A nanobody against a bacterial antibiotic biosynthesis monooxygenase

Our target is a bacterial antibiotic biosynthesis monooxygenase, possibly one domain of it: MFVIAGTIAVDPSKRAQAVEPAAEMMRETRKEPGNLDYAFSLDMGEPGTIRVFEQWESQEALDLHFASPHMARFRETLGELGITGMNMQRYEIESVGPLF

Our starting binder is this nanobody: QVQLVESGGGLVQAGGSLRLSCAASGRTFSVDMYGWFRQAPGKERDIVAAINVKTDKAYYADSVKGRFTISRDNAKNTVYLQMNSLKPEDTAVYYCNAFVLQWSPDLKLDSWGQGTQVTVSS

Predicted starting complex, target first:
């Protein structure tokens, strides 16, 4: 089990165009076996930054995700928007539980 | 960039076999996954099979499991799709795809071939 988290930078003037494609991507990804969480969020302090948080059961689930039709459509959308940066990191998780 | 050229499509009778090839060139060392997709008339492009370049693990759509096999020849930078027990519903344009996880300004996340037609007659 692991987390993927990071940022996608877009031109702030094109941010609105990303909203529905990102929402579709979230809806389709959350149906995938082995997806535990999948979120795109607009950064409230950085207008061109989209925050990404993902939680996956296994590498096999992630590989199927990268091969999915909705992932291919979303990557095409990112290409059309002209992303200006992307920084994604993998976090290996020892345990998950309530904060308190 | 990664360039992809598909070949091996054609007309075949139901129950027959075809082998598709996808020759990759350019920055192929950057590719993380290869895939085969297909698009039937009036339908969206759908995943058929994918292979992880690092692990060589293959993944298949349920509709083709047990009939289709994806494989690679690293020395030739070529990806194959062996299609057996073909059905009329397999009729589509088949596209090779190369996916790169690590974004950069001069490298697209996806590269696509032009496609090769597969027609399965009953």

We number residues sequentially along each chain, without an antibody numbering scheme. Every structure here is computed, and every effect comes from comparing predicted interfaces rather than from measurement.

The site spans a largely helical stretch of the target, from Glu60 to Leu78, then Ile83 in a loop and Thr84, Gly85 and Met86 in a strand. The binder's Met33 in CDR1, with Asn52 and Tyr59 in CDR2, surrounds target Asp63. Its framework covers Ala67, Pro69 and Ala72, and pairs Glu44 with target Arg73. Its CDR3 reaches Phe66, Arg75 and the strand.

Round 1. We mutate the binder's phenylalanine 99, in CDR3, to tryptophan, and the predicted effect appears neutral. Phe99 rests against target Phe66 and Arg75. Tryptophan keeps both, adds Ala67 and hydrogen-bonds to the backbone of Phe66. Binder Met33 and Asn52 also gain packing, but Trp112 leaves target Ala72. The additions bring no net benefit, and we keep the starting design.

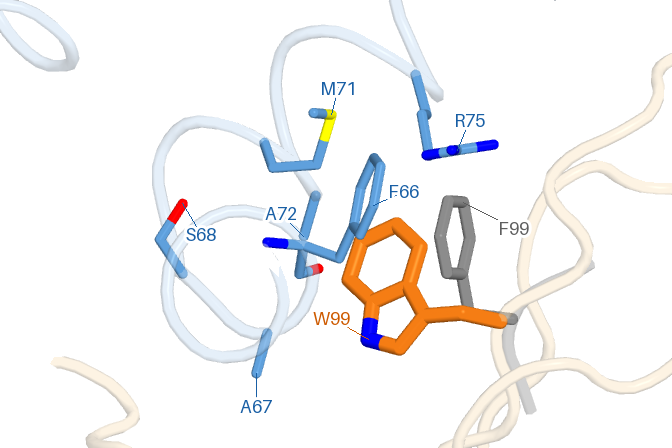
Phenylalanine 99 (gray, the old side chain) to tryptophan (orange, the new), near target Phe66, Ala67 and Arg75 (blue). The close-ups each come from a single predicted structure, whose polar contacts are dashed; only those that persist from model to model count as bonds in the text.

Round 2. If we change phenylalanine 99 to tyrosine instead, predicted binding stays flat. Tyrosine holds target Arg75 but loses Phe66, and the binder shifts. Its Met33 trades target Asp63 for Phe66 and Ala67, its Tyr59 trades Glu60 for Ala67, and its Ile47 leaves Ala67. The hydroxyl seems to be accommodated by rearrangement, and Phe99 stays.

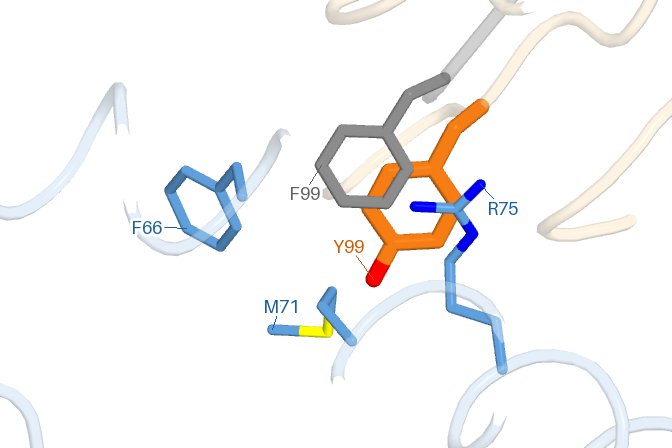
Phenylalanine 99 to tyrosine, with target Phe66, Met71 and Arg75.

Round 3. With leucine 109 changed to glutamine in CDR3, the binder is expected to track the running best closely. Both side chains lie against target Arg75. Arginine has a hydrocarbon stem beneath its charged tip, and glutamine can probably cover that about as well as leucine. We retain Leu109.

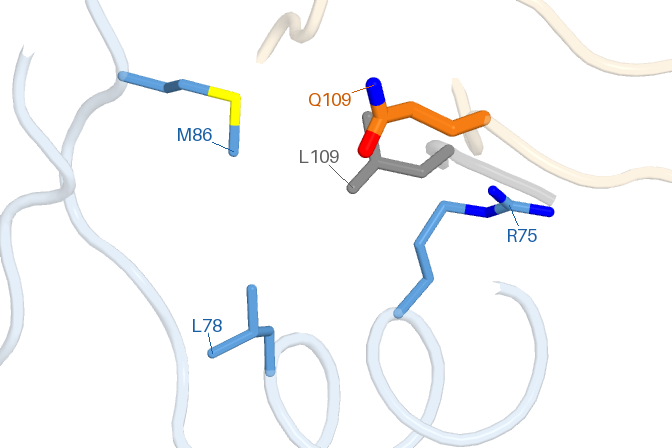
Leucine 109 to glutamine, with target Arg75, Leu78 and Met86.

Round 4. After asparagine 52 to tyrosine and phenylalanine 99 to histidine, the modelled interface is plausibly less stable. Asn52 normally hydrogen-bonds to target Asp63, while Phe99 touches Phe66 and Arg75. The variant has no reliable placement, so we cannot read its contacts. Crowding near Asp63 or a more polar ring at 99 could be responsible, and we drop both.

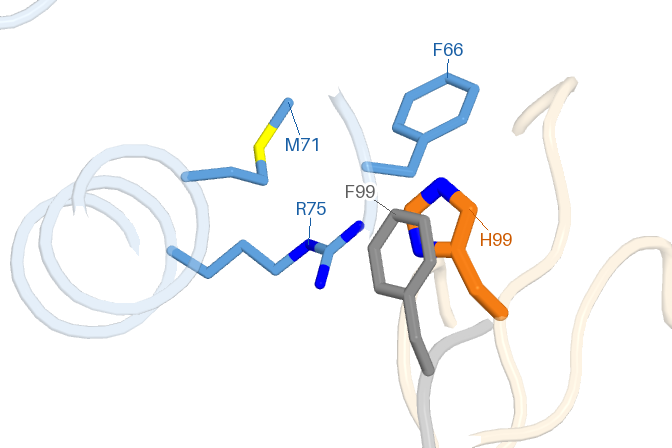
Phenylalanine 99 to histidine, one of the paired mutations, with target Phe66, Met71 and Arg75.

Round 5. Tyrosine 59 to methionine, in CDR2, appears to leave predicted binding unchanged. The tyrosine covers target Glu60, Asp63 and Leu64 and hydrogen-bonds to Asp63. Methionine gives up that bond and Glu60, yet still lies against Asp63 and Leu64. This suggests that covering the helix matters more here than the hydrogen bond. Tyr59 stays.

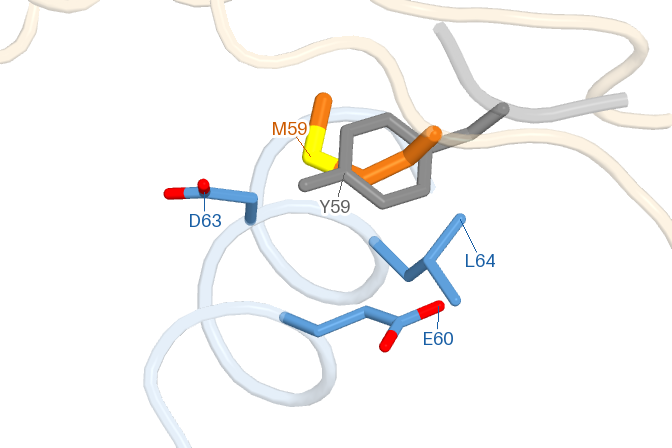
Tyrosine 59 to methionine, with target Glu60, Asp63 and Leu64.

Round 6. If we mutate methionine 33 to asparagine in CDR1, predicted binding goes down. Met33 sits against target Asp63, and with asparagine the complex cannot be positioned with any certainty. A shorter, polar side chain may leave a gap that methionine fills, though we have no new contacts to confirm it. We keep Met33.

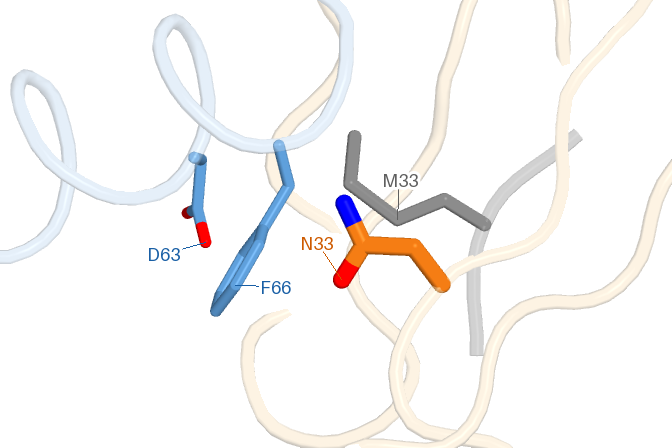
Methionine 33 to asparagine, with target Asp63 and Phe66.

Round 7. Carrying leucine 101 to lysine and tryptophan 103 to histidine, both in CDR3, the binder is expected to underperform the running best. Leu101 meets target Phe66, and Trp103 lies along Ile83 through Met86. No dependable arrangement emerges for the variant. Adding a charge beside Phe66 and shrinking the ring on the strand could each hurt. We cannot separate them, and take neither.

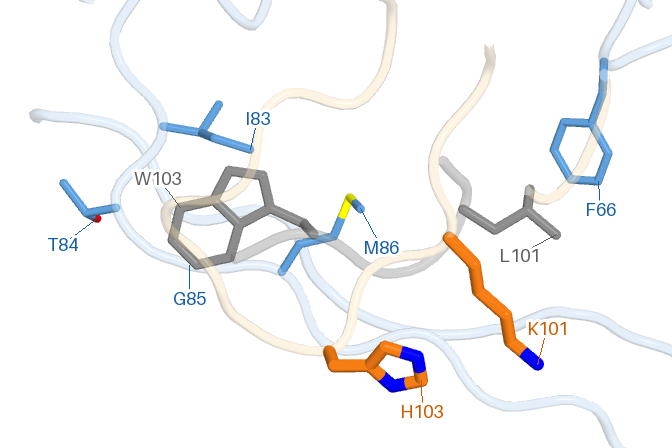
Leucine 101 to lysine and tryptophan 103 to histidine, overlaid on the earlier design's pose, with target Phe66 and Ile83 through Met86.

Round 8. After alanine 50 to valine and asparagine 52 to arginine in CDR2, the modelled interface is plausibly as stable as before. Valine settles against target Ala67, which alanine only grazes. Arginine replaces the hydrogen bond to target Asp63 with a salt bridge and reaches target Gln59. Meanwhile, binder Leu109 moves from Arg75 to Met86, and Trp112 loses Ala72. Gains and losses may cancel, and neither mutation goes forward.

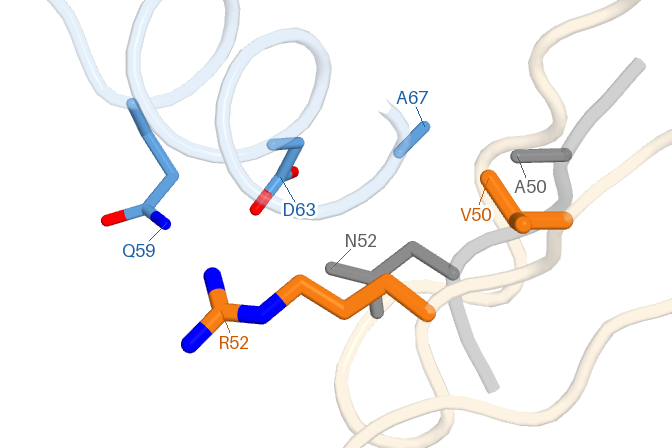
Alanine 50 to valine and asparagine 52 to arginine, with target Gln59, Asp63 and Ala67.

Round 9. Tyrosine 59 to aspartate appears to compromise predicted binding. In place of the ring covering target Glu60, Asp63 and Leu64, we have a short acid, and no trustworthy binding position. Methionine is tolerated here, so the missing hydrogen bond is an unlikely explanation. Lost bulk and repulsion from the target's acids fit better. We keep Tyr59.

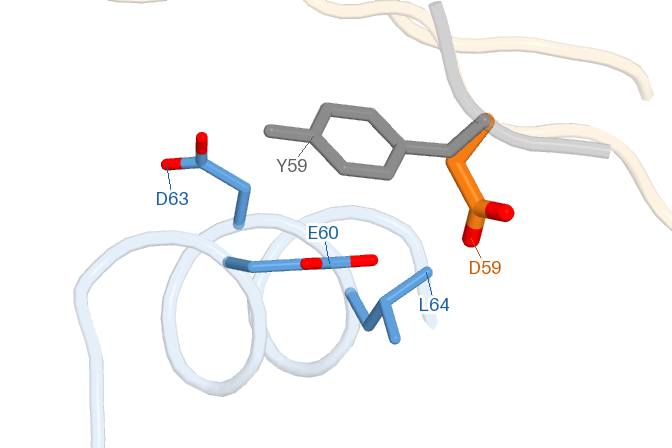
Tyrosine 59 to aspartate, with target Glu60, Asp63 and Leu64.

Round 10. If we combine aspartate 56 to asparagine with leucine 109 to phenylalanine, predicted binding goes up. Position 56, in CDR2, has no persistent target contact either way. Phe109 keeps target Arg75 and extends to Met86, although binder Trp112 loses Ala72. The larger ring may bridge helix and strand, while removing a negative charge may help near this acidic site. The credit stays with the pair, and this becomes the running best.

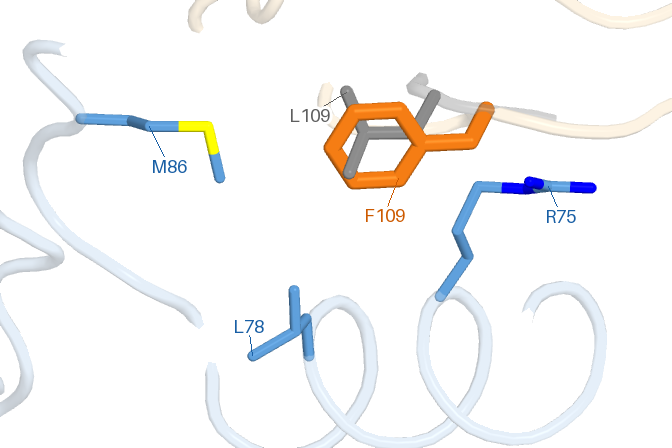
Leucine 109 to phenylalanine, one of the paired mutations, with target Arg75, Leu78 and Met86.

Round 11. With aspartate 110 changed to methionine in CDR3, the binder is predicted to fall behind the running best. Asp110 lies against target Arg75 and forms a salt bridge with it. Methionine touches Arg75 and Ala72, and the backbone of binder Val100 picks up a hydrogen bond to Arg75. These apparently cannot replace the charge pairing, so Asp110 stays.

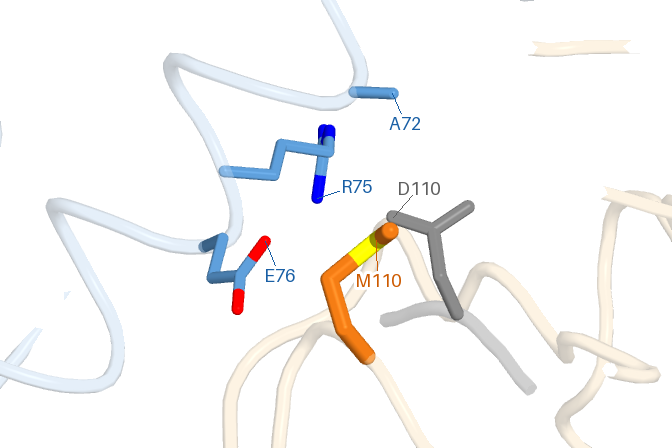
Aspartate 110 to methionine, with target Ala72, Arg75 and Glu76.

Round 12. After phenylalanine 99 to isoleucine and leucine 101 to phenylalanine, the modelled interface is plausibly more stable. In the running best, Phe99 now only brushes target Phe66 and Arg75, whereas isoleucine nestles against Ala67 and Arg75. Position 101 meets Phe66 with either side chain. A compact, branched residue may fit better at 99, but this round alone cannot assign credit. Both mutations enter the running best.

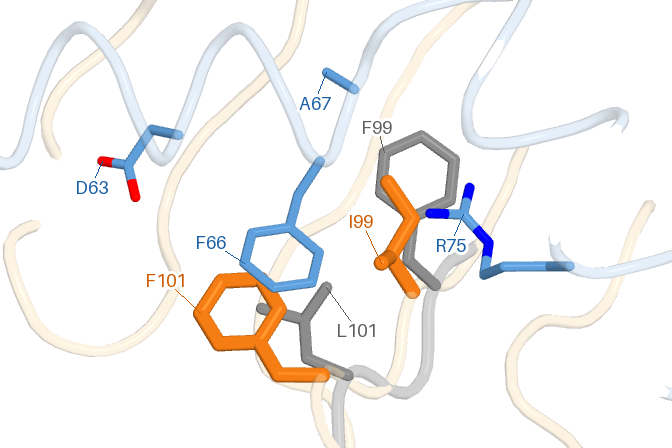
Phenylalanine 99 to isoleucine and leucine 101 to phenylalanine, with target Asp63, Phe66, Ala67 and Arg75.

Round 13. Tyrosine 59 to histidine together with tryptophan 103 to serine appears to weaken predicted binding. Histidine preserves the tyrosine's contacts with target Glu60, Asp63 and Leu64, including the hydrogen bond. Serine barely reaches Ile83 and Met86, where tryptophan covers that whole stretch. Uncovering the strand is the likelier cause, although the mutations are not tested separately. We discard both.

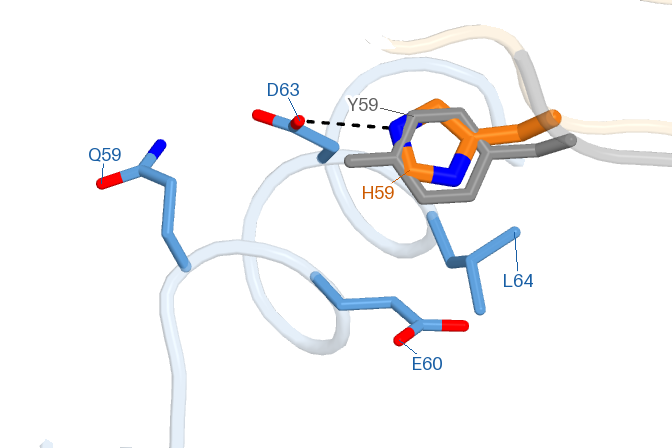
Tyrosine 59 to histidine, one of the paired mutations, with target Glu60, Asp63 and Leu64.

Round 14. If we change lysine 108 to proline in CDR3, predicted binding holds level. Neither residue makes lasting contact with the target. Proline restricts the backbone and removes a charge, but the loop seems to accept this without benefit. We retain Lys108.

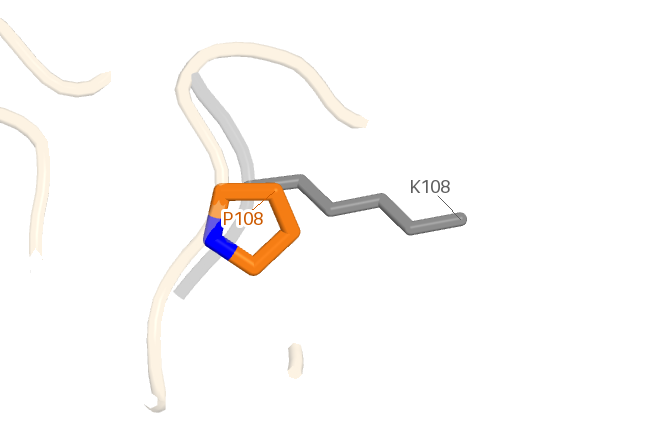
Lysine 108 to proline, with no target residue close enough to be drawn.

Round 15. With phenylalanine 101 to asparagine and glutamine 102 to threonine, the binder is expected to keep pace with the running best. Asn101 still touches target Phe66, and binder Met33 now does too. Thr102 skims target Met86, where glutamine has no regular partner. An aromatic ring at 101 therefore seems dispensable, at least in this pairing. Neither mutation is adopted.

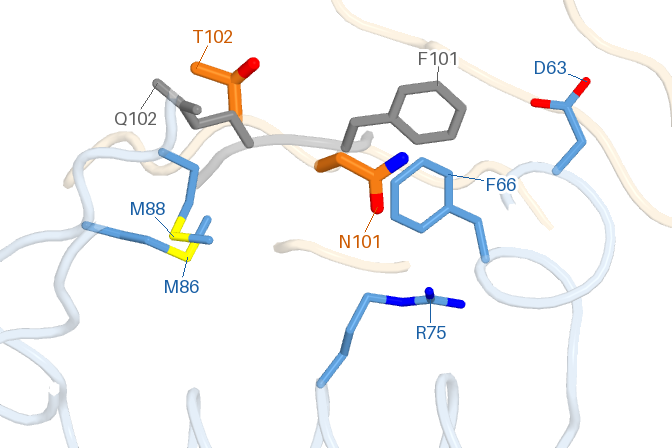
Phenylalanine 101 to asparagine and glutamine 102 to threonine, with target Phe66, Arg75 and Met86.

Round 16. After tryptophan 103 to phenylalanine, the modelled interface is plausibly just as stable. The smaller ring still spans target Ile83, Thr84, Gly85 and Met86. Glycine has no side chain, so a broad, flat group can lie close to the strand, and either ring probably serves that purpose. Trp103 stays.

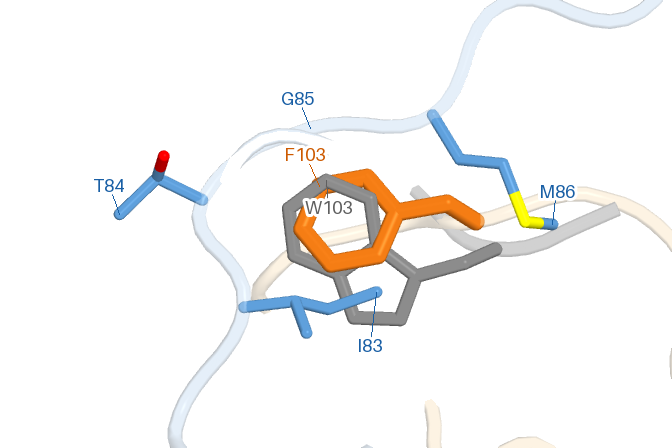
Tryptophan 103 to phenylalanine, with target Ile83, Thr84, Gly85 and Met86.

Round 17. Phenylalanine 101 back to leucine appears to boost predicted binding. Leucine keeps the contact with target Phe66, and binder Met33 gains one. A smaller residue may leave Met33 room, as in round 15, with leucine also supplying a nonpolar surface that asparagine lacks. This becomes the running best. It differs from the round 10 design only by Ile99, so we can now credit that mutation with a predicted gain.

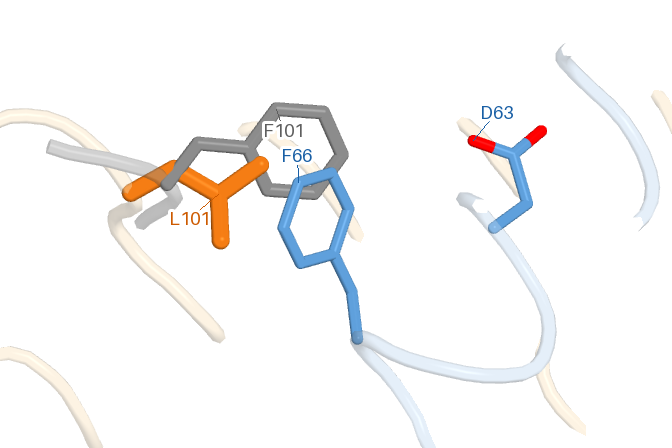
Phenylalanine 101 to leucine, with target Asp63 and Phe66.

That brings us to the best design overall: QVQLVESGGGLVQAGGSLRLSCAASGRTFSVDMYGWFRQAPGKERDIVAAINVKTNKAYYADSVKGRFTISRDNAKNTVYLQMNSLKPEDTAVYYCNAIVLQWSPDLKFDSWGQGTQVTVSS

It carries aspartate 56 to asparagine, phenylalanine 99 to isoleucine and leucine 109 to phenylalanine. Its predicted binding is far better than the start's, and its interface is modelled with confidence. Here binder Ile99 rests against target Arg75, while Phe109 reaches Arg75, Leu78, Ile83 and Met86.

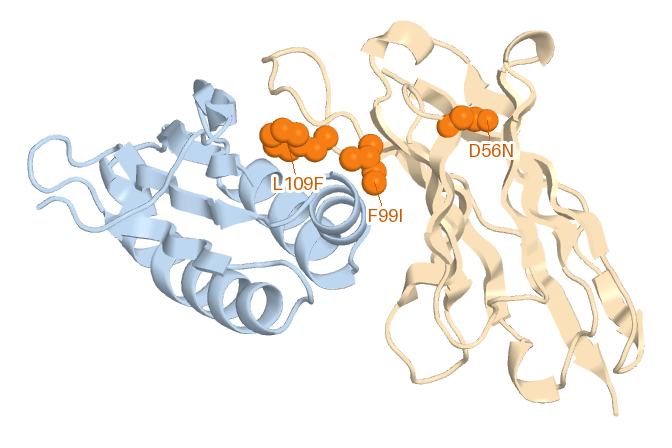
The final complex, with the target pale blue, the binder pale orange and the side chains that differ from the start as orange spheres.

So what does this target want from a binder? Around target Arg75, the predictions favor an acid at binder position 110, isoleucine over phenylalanine at 99, and phenylalanine at 109, the last tested only alongside Asn56. They favor tryptophan or phenylalanine at 103 to cover the target's strand, and leucine at 101 beside its Phe66. Around target Asp63, they favor Met33 and a sizeable uncharged residue at 59, with Asn52 supplying a hydrogen bond. Framework Phe37, Glu44 and Ile47 also contact the target, but remain untested.

The predictions argue against an acid at binder position 59, asparagine at 33 and losing the salt bridge at 110. Small or polar residues at 103 also look risky, though we see them only in pairs. Extra contacts alone, as with tryptophan at 99, need not improve predicted binding.